Nanobody variants against a bacterial SH3 domain-containing protein

The target is a bacterial SH3 domain-containing protein: MALPALAYGSDSGTVYCGTNDVAVRHRTYDYTVIQVPSGTTIDTRNYASYTTSTTTTLISGTKTWRVLSWEGGVDASATYGFCWGN

Starting nanobody (both chains are numbered sequentially): EVQLVESGGGLVQPGGSLRLSCAASGRSFSTSISGWFRQAPGKGRELVASIDGGGSYTYYPDSVEGRFTISRDNAKRMVYLQMNSLRAEDTAVYYCAADVEVSAGKYKIYWGQGTQVTVSS

Predicted starting complex, target first:
């Protein structure tokens, strides 16, 4: 029997925010980990159903971002980094 | 090139304790987040503990909170799961997983092969 793929989701990218702060919009389910830069956890959420929300930061410049959901999944079409703060 | 190997599983009586270990081998790397999962026969896989690279963010579902504790030793490249007050329903194969830096700023998830935990009188 082939091992089934383990259910997890992730999405990542890079934003170029200059002096503006990085934010990460995410649509995820269950335990969710949000990282800015990638590798550094700055927020976690635990959703009872697929939920779209935004994590804002006080981190500026050119940064990677990453969103992980170990079990519930990440909707990549609705998950992305962007610049905010004006 | 990164391998995760679980150990410490076995047969234990209800109310007993076990400590699982997850050893990472391969080239030098950093880990952004690690987790333990379990899968009982005929059931879906579930997360039972998660810890980030810095140790500041931990998570446990209600089914194990207060009984299981995840920890890490970055110098030894180890992640542990301390399981106390074990119950028959904790019987499962336990897997570790880690999100590991494979190049600067780029991460990939690796899974171990699993270790069996059986709780039976």
């Amino acid at each position: 029997m082939a091992l089934p793929a383990l259910a997890y989701g992730s999405d990542s990218g890079t934003v170029y925010c200059g002096t503006n702060d990085v934010a990460v919009r995410h649509r995820t389910y269950d335990y969710t980990v949000i990282q800015v830069p990638s590798g550094t956890t700055i927020d976690t959420r635990n959703y009872a159903s697929y939920t779209t929300s935004t994590t804002t930061t006080l981190i500026s410049g050119t940064k990677t971002w990453r969103v992980l959901s170990w079990e519930g999944g990440v909707d990549a079409s609705a998950t992305y980094g962007f610049c905010w703060g004006n | 090139e990164v391998q995760l190997v679980e150990s410490g599983g076995g047969l234990v009586q209800p109310g007993g304790s076990l400590r699982l270990s997850c050893a990472a081998s391969g080239r030098s790397f950093s880990t952004s987040i690690s987790g333990w999962f379990r899968q009982a026969p005929g059931k879906g896989r579930e997360l039972v503990a998660s810890i980030d690279g810095g140790g500041s963010y931990t998570y446990y579902p209600d089914s194990v909170e207060g009984r299981f504790t995840i920890s890490r030793d970055n110098a030894k490249r180890m992640v542990y799961l301390q399981m106390n007050s074990l119950r028959a329903e904790d019987t499962a194969v336990y897997y570790c997983a880690a999100d590991v830096e494979v190049s600067a700023g780029k991460y990939k998830i690796y899974w171990g092969q699993g270790t069996q935990v059986t709780v039976s009188s």

All structures and binding outcomes here come from computation, not from experiment.

The first variant, Y57I/Y107F, is predicted to leave binding about unchanged, so the starting design remains the incumbent. In CDR2, Tyr57 lies along target residues Thr41 to Thr44 and hydrogen-bonds to the Ile42 backbone, whereas isoleucine reaches only Thr41. In CDR3, Phe107 keeps the tyrosine's contacts with target Ser38, Gly39 and Arg66. The lost CDR2 contacts seem either inexpensive or offset by the other substitution.

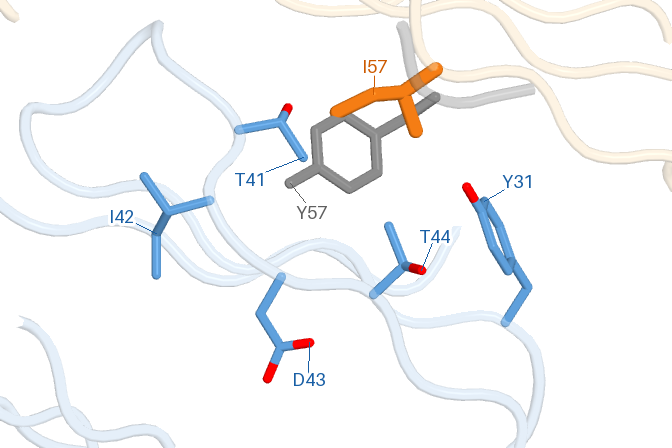
Y57I beside target Tyr31 and Thr41 to Thr44, with the old side chain gray, the new one orange and target residues blue. Only one of the repeated predictions is pictured each time, with dashes for its possible hydrogen bonds; the text counts only contacts that most of the models share.

S32R/A97G is expected to be a much weaker binder and has no reliably modelled arrangement on the target. In the incumbent, CDR1 Ser32 hydrogen-bonds to target Gln35 and touches Gly39, while CDR3 Ala97 rests against target Trp70. Arginine may be too bulky for the first site, and glycine removes a methyl group from the second.

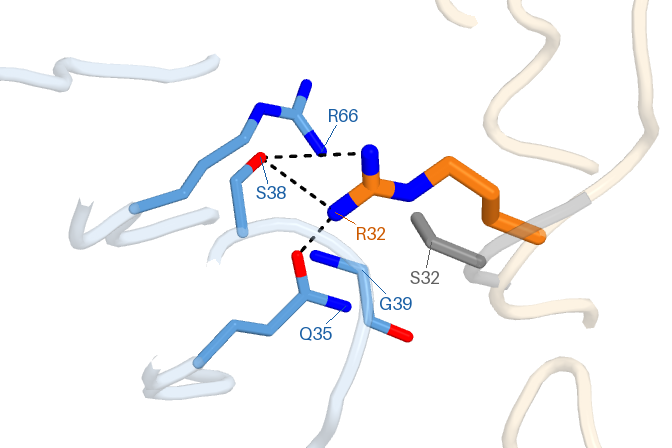
S32R with target Gln35, Ser38, Gly39 and Arg66.

With I33L/S34A, both in CDR1, predicted affinity decreases. Leu33 meets target Val33 and Trp70 just as isoleucine does, and binder residue 34 only grazes Trp70 as either serine or alanine. The contacts do not explain the decline.

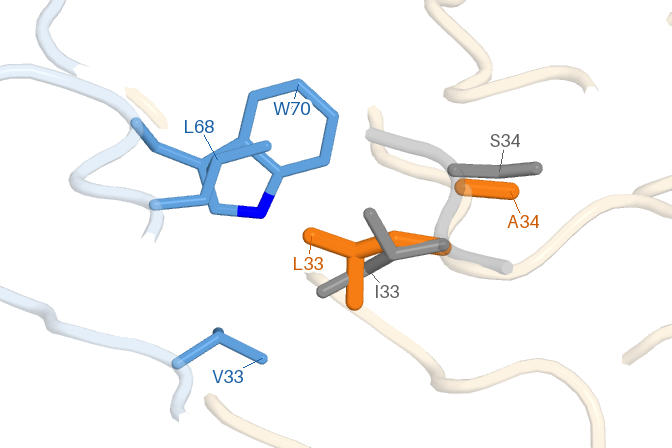
I33L/S34A near target Val33, Leu68 and Trp70.

S32A/G54S is predicted to strengthen binding and becomes the incumbent. Ala32 gives up the serine's contacts with target Gln35 and Gly39, and CDR2 position 54 has no lasting target contact before or after. Elsewhere, binder Asp52 gains a hydrogen bond to target Thr41 and the binder's Gly105 backbone gains one to target Ser12, while Tyr57 loses its hold on target Ile42. Any benefit is probably indirect, perhaps through the way the loops settle.

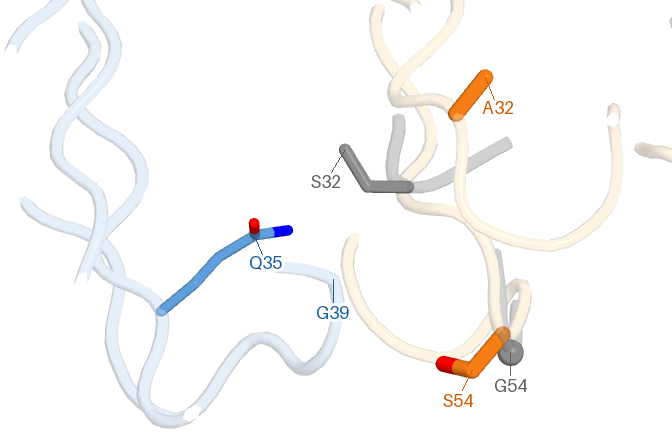
S32A/G54S with target Gln35 and Gly39.

The CDR3 pair D99E/I109E is predicted to destabilize the complex severely, leaving the nanobody's placement uncertain. The incumbent's Asp99 forms a salt bridge with target Arg66, hydrogen-bonds to Tyr8 and touches Leu68 and Trp70. Binder Ile109 also leans on that tryptophan. Glutamate preserves the charge at 99 but introduces one at the nonpolar 109 contact, which is chemically the more suspect change.

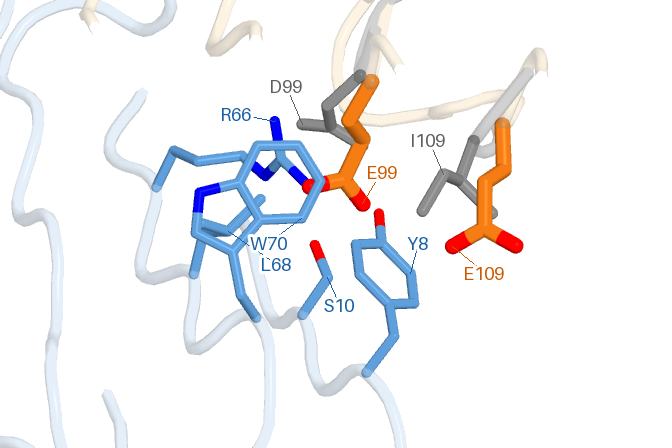
D99E/I109E laid onto the earlier design's pose, with target Tyr8, Ser10, Arg66, Leu68 and Trp70.

Predicted affinity decreases sharply for Y57W/D99G, and no dependable binding geometry emerges. Tryptophan puts a larger ring where Tyr57 meets target Thr41 and Thr44. Glycine removes the side chain that links binder position 99 to target Arg66 and Tyr8, and may also loosen CDR3.

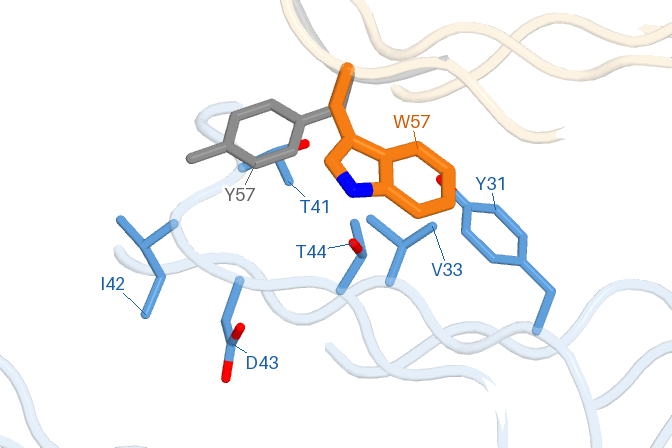
Y57W laid onto the earlier design's pose, with target Tyr31, Val33 and Thr41 to Thr44.

Y57I/D99M is also expected to be a far weaker binder, with an unresolved position on the target. Methionine could offer nonpolar contact to target Leu68 and Trp70, but cannot replace the aspartate's salt bridge to Arg66. Since Ile57 was tolerated in the first variant, albeit in another background, the loss of Asp99 is the likelier cause.

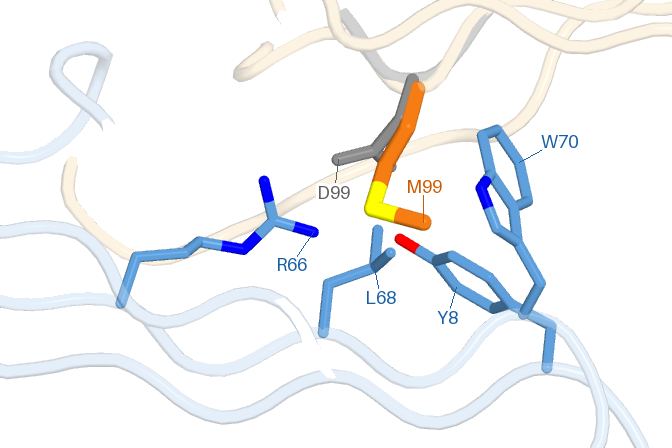
D99M laid onto the earlier design's pose, with target Tyr8, Arg66, Leu68 and Trp70.

D52T/D99S is predicted to diminish binding greatly and again gives no trustworthy complex. The pair replaces the CDR2 aspartate that hydrogen-bonds to target Thr41 and the CDR3 aspartate that pairs with target Arg66. Serine is polar but short and uncharged. Every neutral replacement at 99 has accompanied a large predicted loss, suggesting that the charge matters, although none is tested alone.

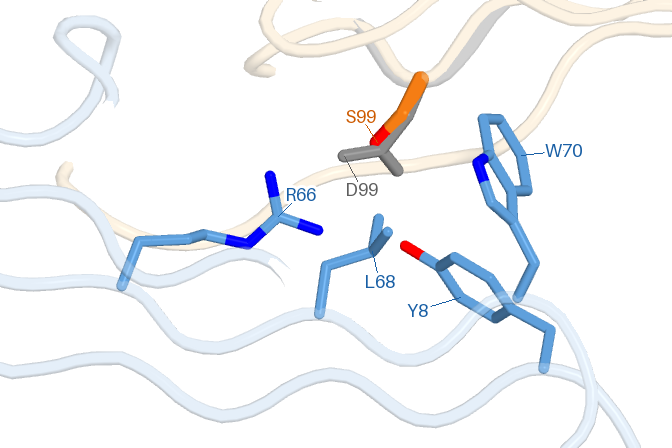
D99S laid onto the earlier design's pose, with target Tyr8, Arg66, Leu68 and Trp70.

I33L/I109V is predicted to boost binding and is carried forward. Leu33 retains the incumbent's contacts with target Val33, Leu68 and Trp70, while the smaller Val109 touches target Tyr8 as well as Trp70. Binder Tyr57 recovers its hydrogen bond to the target's Ile42 backbone, though the hydrogen bonds from binder Asp52 and Gly105 disappear. Because I33L also appeared in a variant predicted to be weaker, a better fit of valine against the two rings is plausible, but not isolated.

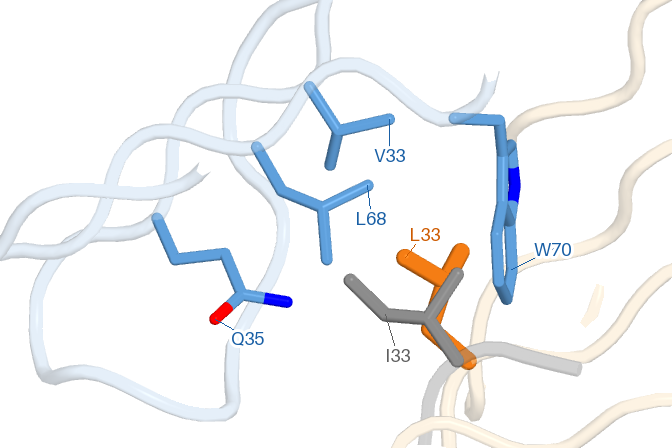
I33L with target Val33, Gln35, Leu68 and Trp70.

Y57K/V109A is predicted to weaken binding considerably, and the nanobody shifts on the target. Lys57 keeps only Thr41 from the target stretch that tyrosine covered, and Ala109 touches target Tyr8 but no longer Trp70. Framework Leu47 also leaves target Trp70 and Glu71. A new salt bridge from binder Arg45 to Glu71 apparently cannot make up for these losses.

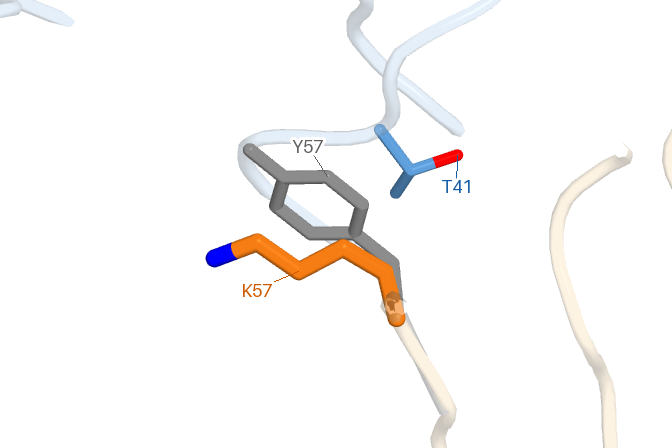
Y57K beside target Thr41, with the old binder laid onto the new pose.

For D52N/Y107L, predicted affinity decreases steeply and the docking becomes uncertain. Asparagine keeps the shape of Asp52, which touches target Thr41, but drops its charge. Leucine removes the ring with which Tyr107 meets target Ser38 and Arg66, along with its hydrogen bond to the Gly39 backbone. The earlier tolerance of Phe107 hints that the ring matters more than the hydroxyl, though Asn52 could equally be responsible.

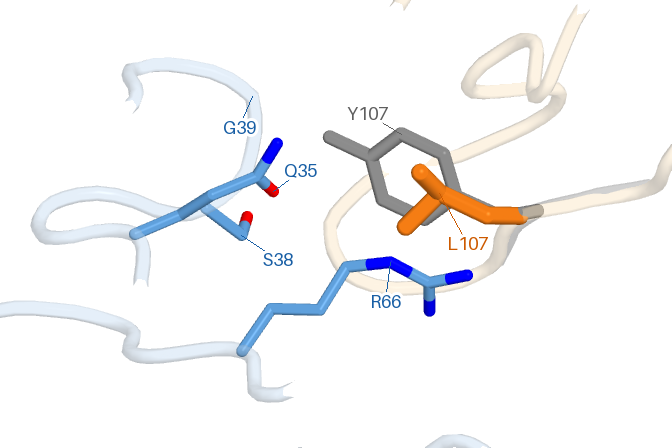
Y107L laid onto the earlier design's pose, with target Gln35, Ser38, Gly39 and Arg66.

G35Y/Y57W is predicted to destabilize the complex substantially. CDR1 Gly35 only brushes target Trp70, whereas Tyr35 presses against it and forms a hydrogen bond. Trp57 still covers target Thr41 to Thr44, now bonding to the backbone of Thr41 instead of Ile42. However, binder Leu33 and Leu47 both lose contact with Trp70, and Leu33 also leaves target Leu68. The added bulk at 35 probably displaces better packing than it supplies.

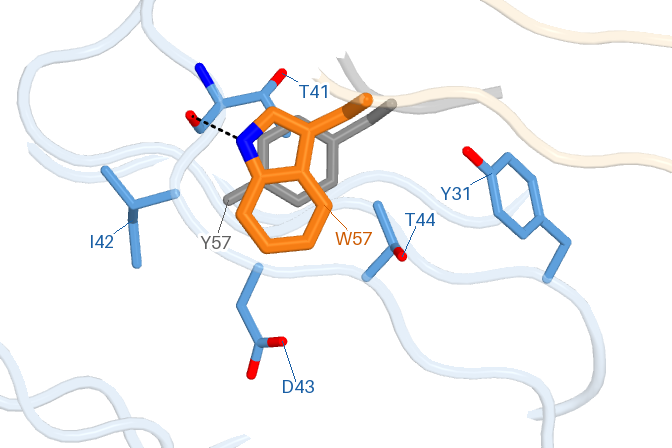
Y57W with target Tyr31 and Thr41 to Thr44.

L33I/D99E leaves predicted affinity roughly level, and the incumbent stays. Ile33 keeps the leucine's contacts and adds target Arg66. Glu99 preserves the salt bridge to Arg66 and the hydrogen bond to target Tyr8, and reaches target Ser10 too, while binder Tyr107 loses target Ser38 and Gly39. Either acid thus seems workable at 99, which points to Glu109 as the main problem in D99E/I109E.

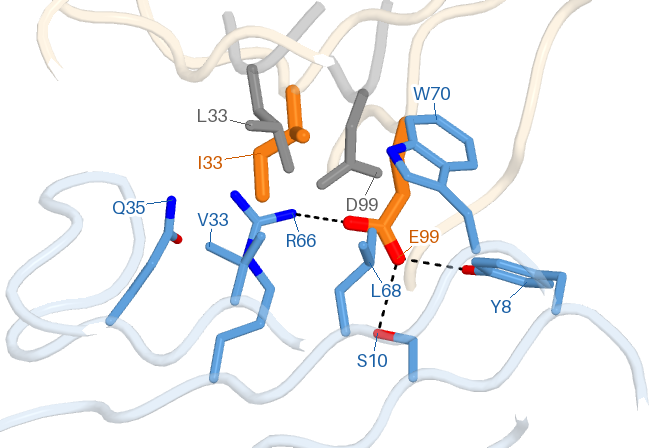
L33I/D99E with target Tyr8, Ser10, Val33, Gln35, Arg66, Leu68 and Trp70.

L33A/Y59G is expected to be a much weaker binder, with no well-defined bound position. Alanine shortens the side chain that contacts target Val33, Leu68 and Trp70, and glycine deletes the CDR2 ring lying against target Tyr31 and Asn46. Both changes likely leave gaps, and their effects cannot be separated.

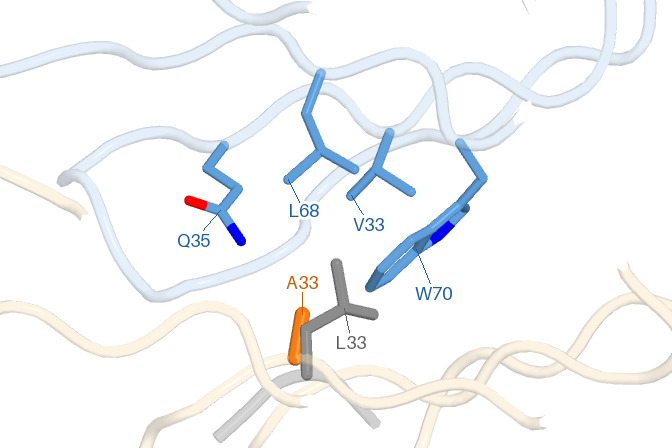
L33A laid onto the earlier design's pose, with target Val33, Gln35, Leu68 and Trp70.

L33F/Y57R is predicted to diminish binding drastically, and the model cannot place it with assurance. Phenylalanine is hydrophobic like Leu33, but its rigid ring may not fit among target Val33, Leu68 and Trp70. Arginine puts a flexible, charged chain where Tyr57 follows the target's Thr41 to Thr44 strand. Like lysine, it accompanies a large predicted loss despite the nearby target Asp43.

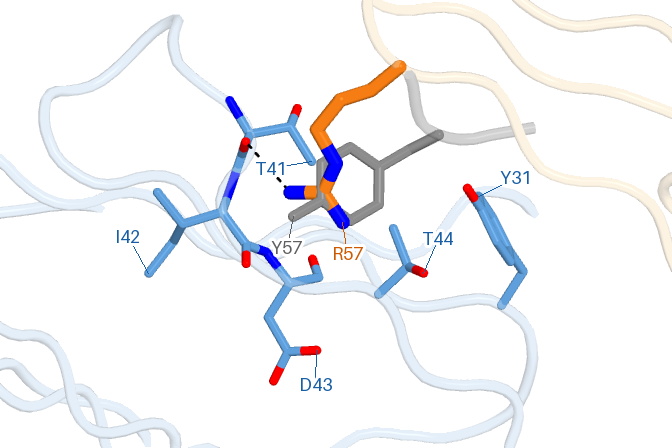
Y57R laid onto the earlier design's pose, with target Tyr31 and Thr41 to Thr44.

With L33E/V109A, predicted affinity decreases markedly. Glu33 still touches target Val33 and Trp70 and gains a hydrogen bond to Thr41, but loses Leu68. Ala109 again falls short of Trp70, and binder Ser50 loses its hydrogen bond to that residue. A carboxylate in a nonpolar patch and reduced cover for the tryptophan could both contribute.

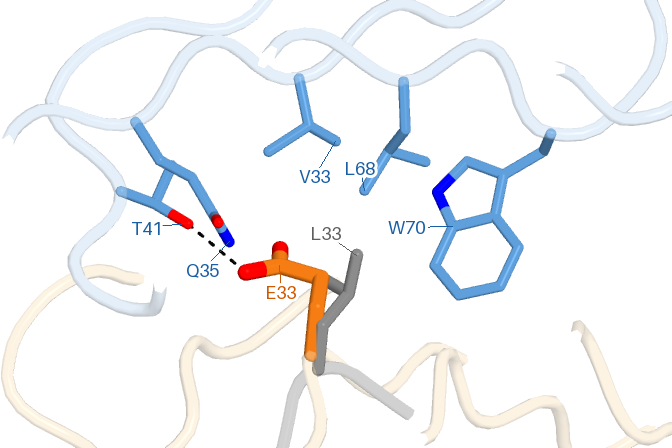
L33E with target Val33, Gln35, Thr41, Leu68 and Trp70.

S34T/V109N is predicted to weaken binding. Thr34, like serine, is only marginally in contact with target Trp70. Asn109 loses the valine's contact with target Tyr8 and hardly reaches Trp70, from which binder Ala97 also separates. A polar amide appears to suit these aromatic surfaces less well than a branched hydrocarbon.

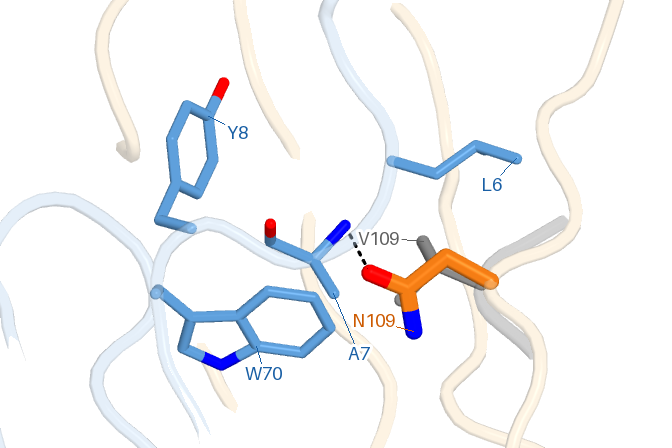
V109N with target Leu6, Ala7, Tyr8 and Trp70.

L33I/S34M is predicted to stabilize the complex and replaces the incumbent. Ile33 contacts the same target Val33, Leu68 and Trp70 as leucine, and Met34 only skims Trp70. Elsewhere, binder Asp52 and Gly105 regain their hydrogen bonds to target Thr41 and Ser12, and binder Asp99 touches Trp70 again, while Tyr107 loses target Ser38 and Gly39. Those hydrogen bonds also returned with L33I/D99E without a predicted gain, so they do not fully explain the result. Methionine may help indirectly by supporting the loop.

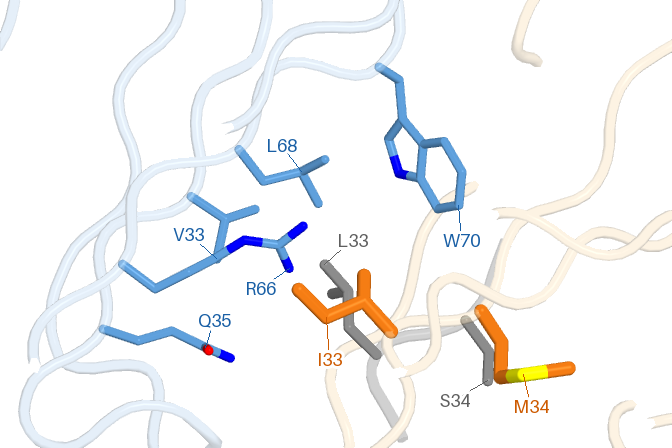
L33I/S34M with target Val33, Gln35, Arg66, Leu68 and Trp70.

This last variant is the best overall and is expected to be a far stronger binder than the starting design, with a confidently modelled interface. It carries S32A/S34M/G54S/I109V, position 33 having returned to isoleucine.

Final sequence: EVQLVESGGGLVQPGGSLRLSCAASGRSFSTAIMGWFRQAPGKGRELVASIDGSGSYTYYPDSVEGRFTISRDNAKRMVYLQMNSLRAEDTAVYYCAADVEVSAGKYKVYWGQGTQVTVSS

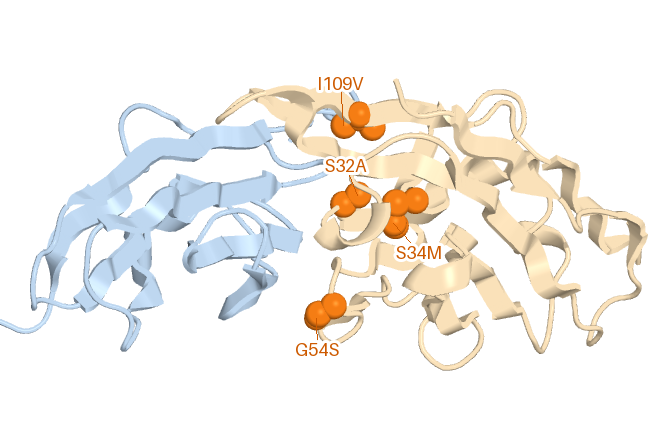
The final complex, with the target pale blue, the binder pale orange and side chains that differ from the start as orange spheres.

The predictions favor a binder that surrounds target Trp70 and the nearby Val33, Leu68 and Tyr8 with closely fitting nonpolar groups. That means isoleucine or leucine at binder position 33 and a branched hydrophobe at 109, valine in the best design, supported by Phe37, Leu47, Ala97 and a hydrogen bond from Ser50. They also favor an acid at 99 to pair with target Arg66 and hydrogen-bond to Tyr8, and an aromatic ring at 107 against that arginine. In CDR2, the best design keeps Asp52 at target Thr41, Tyr57 along the adjoining strand and Tyr59 against target Tyr31, although isoleucine appears tolerable at 57.

The predictions disfavor neutral residues at 99, charge or truncation at 33 and 109, an amide at 109, large rings at 33 or 35, and basic residues or tryptophan at 57. All substitutions are made in pairs, so these preferences are inferences. Positions with little direct contact, such as 32, 34 and 54 in the final design, also merit exploration, since changes there accompany predicted gains.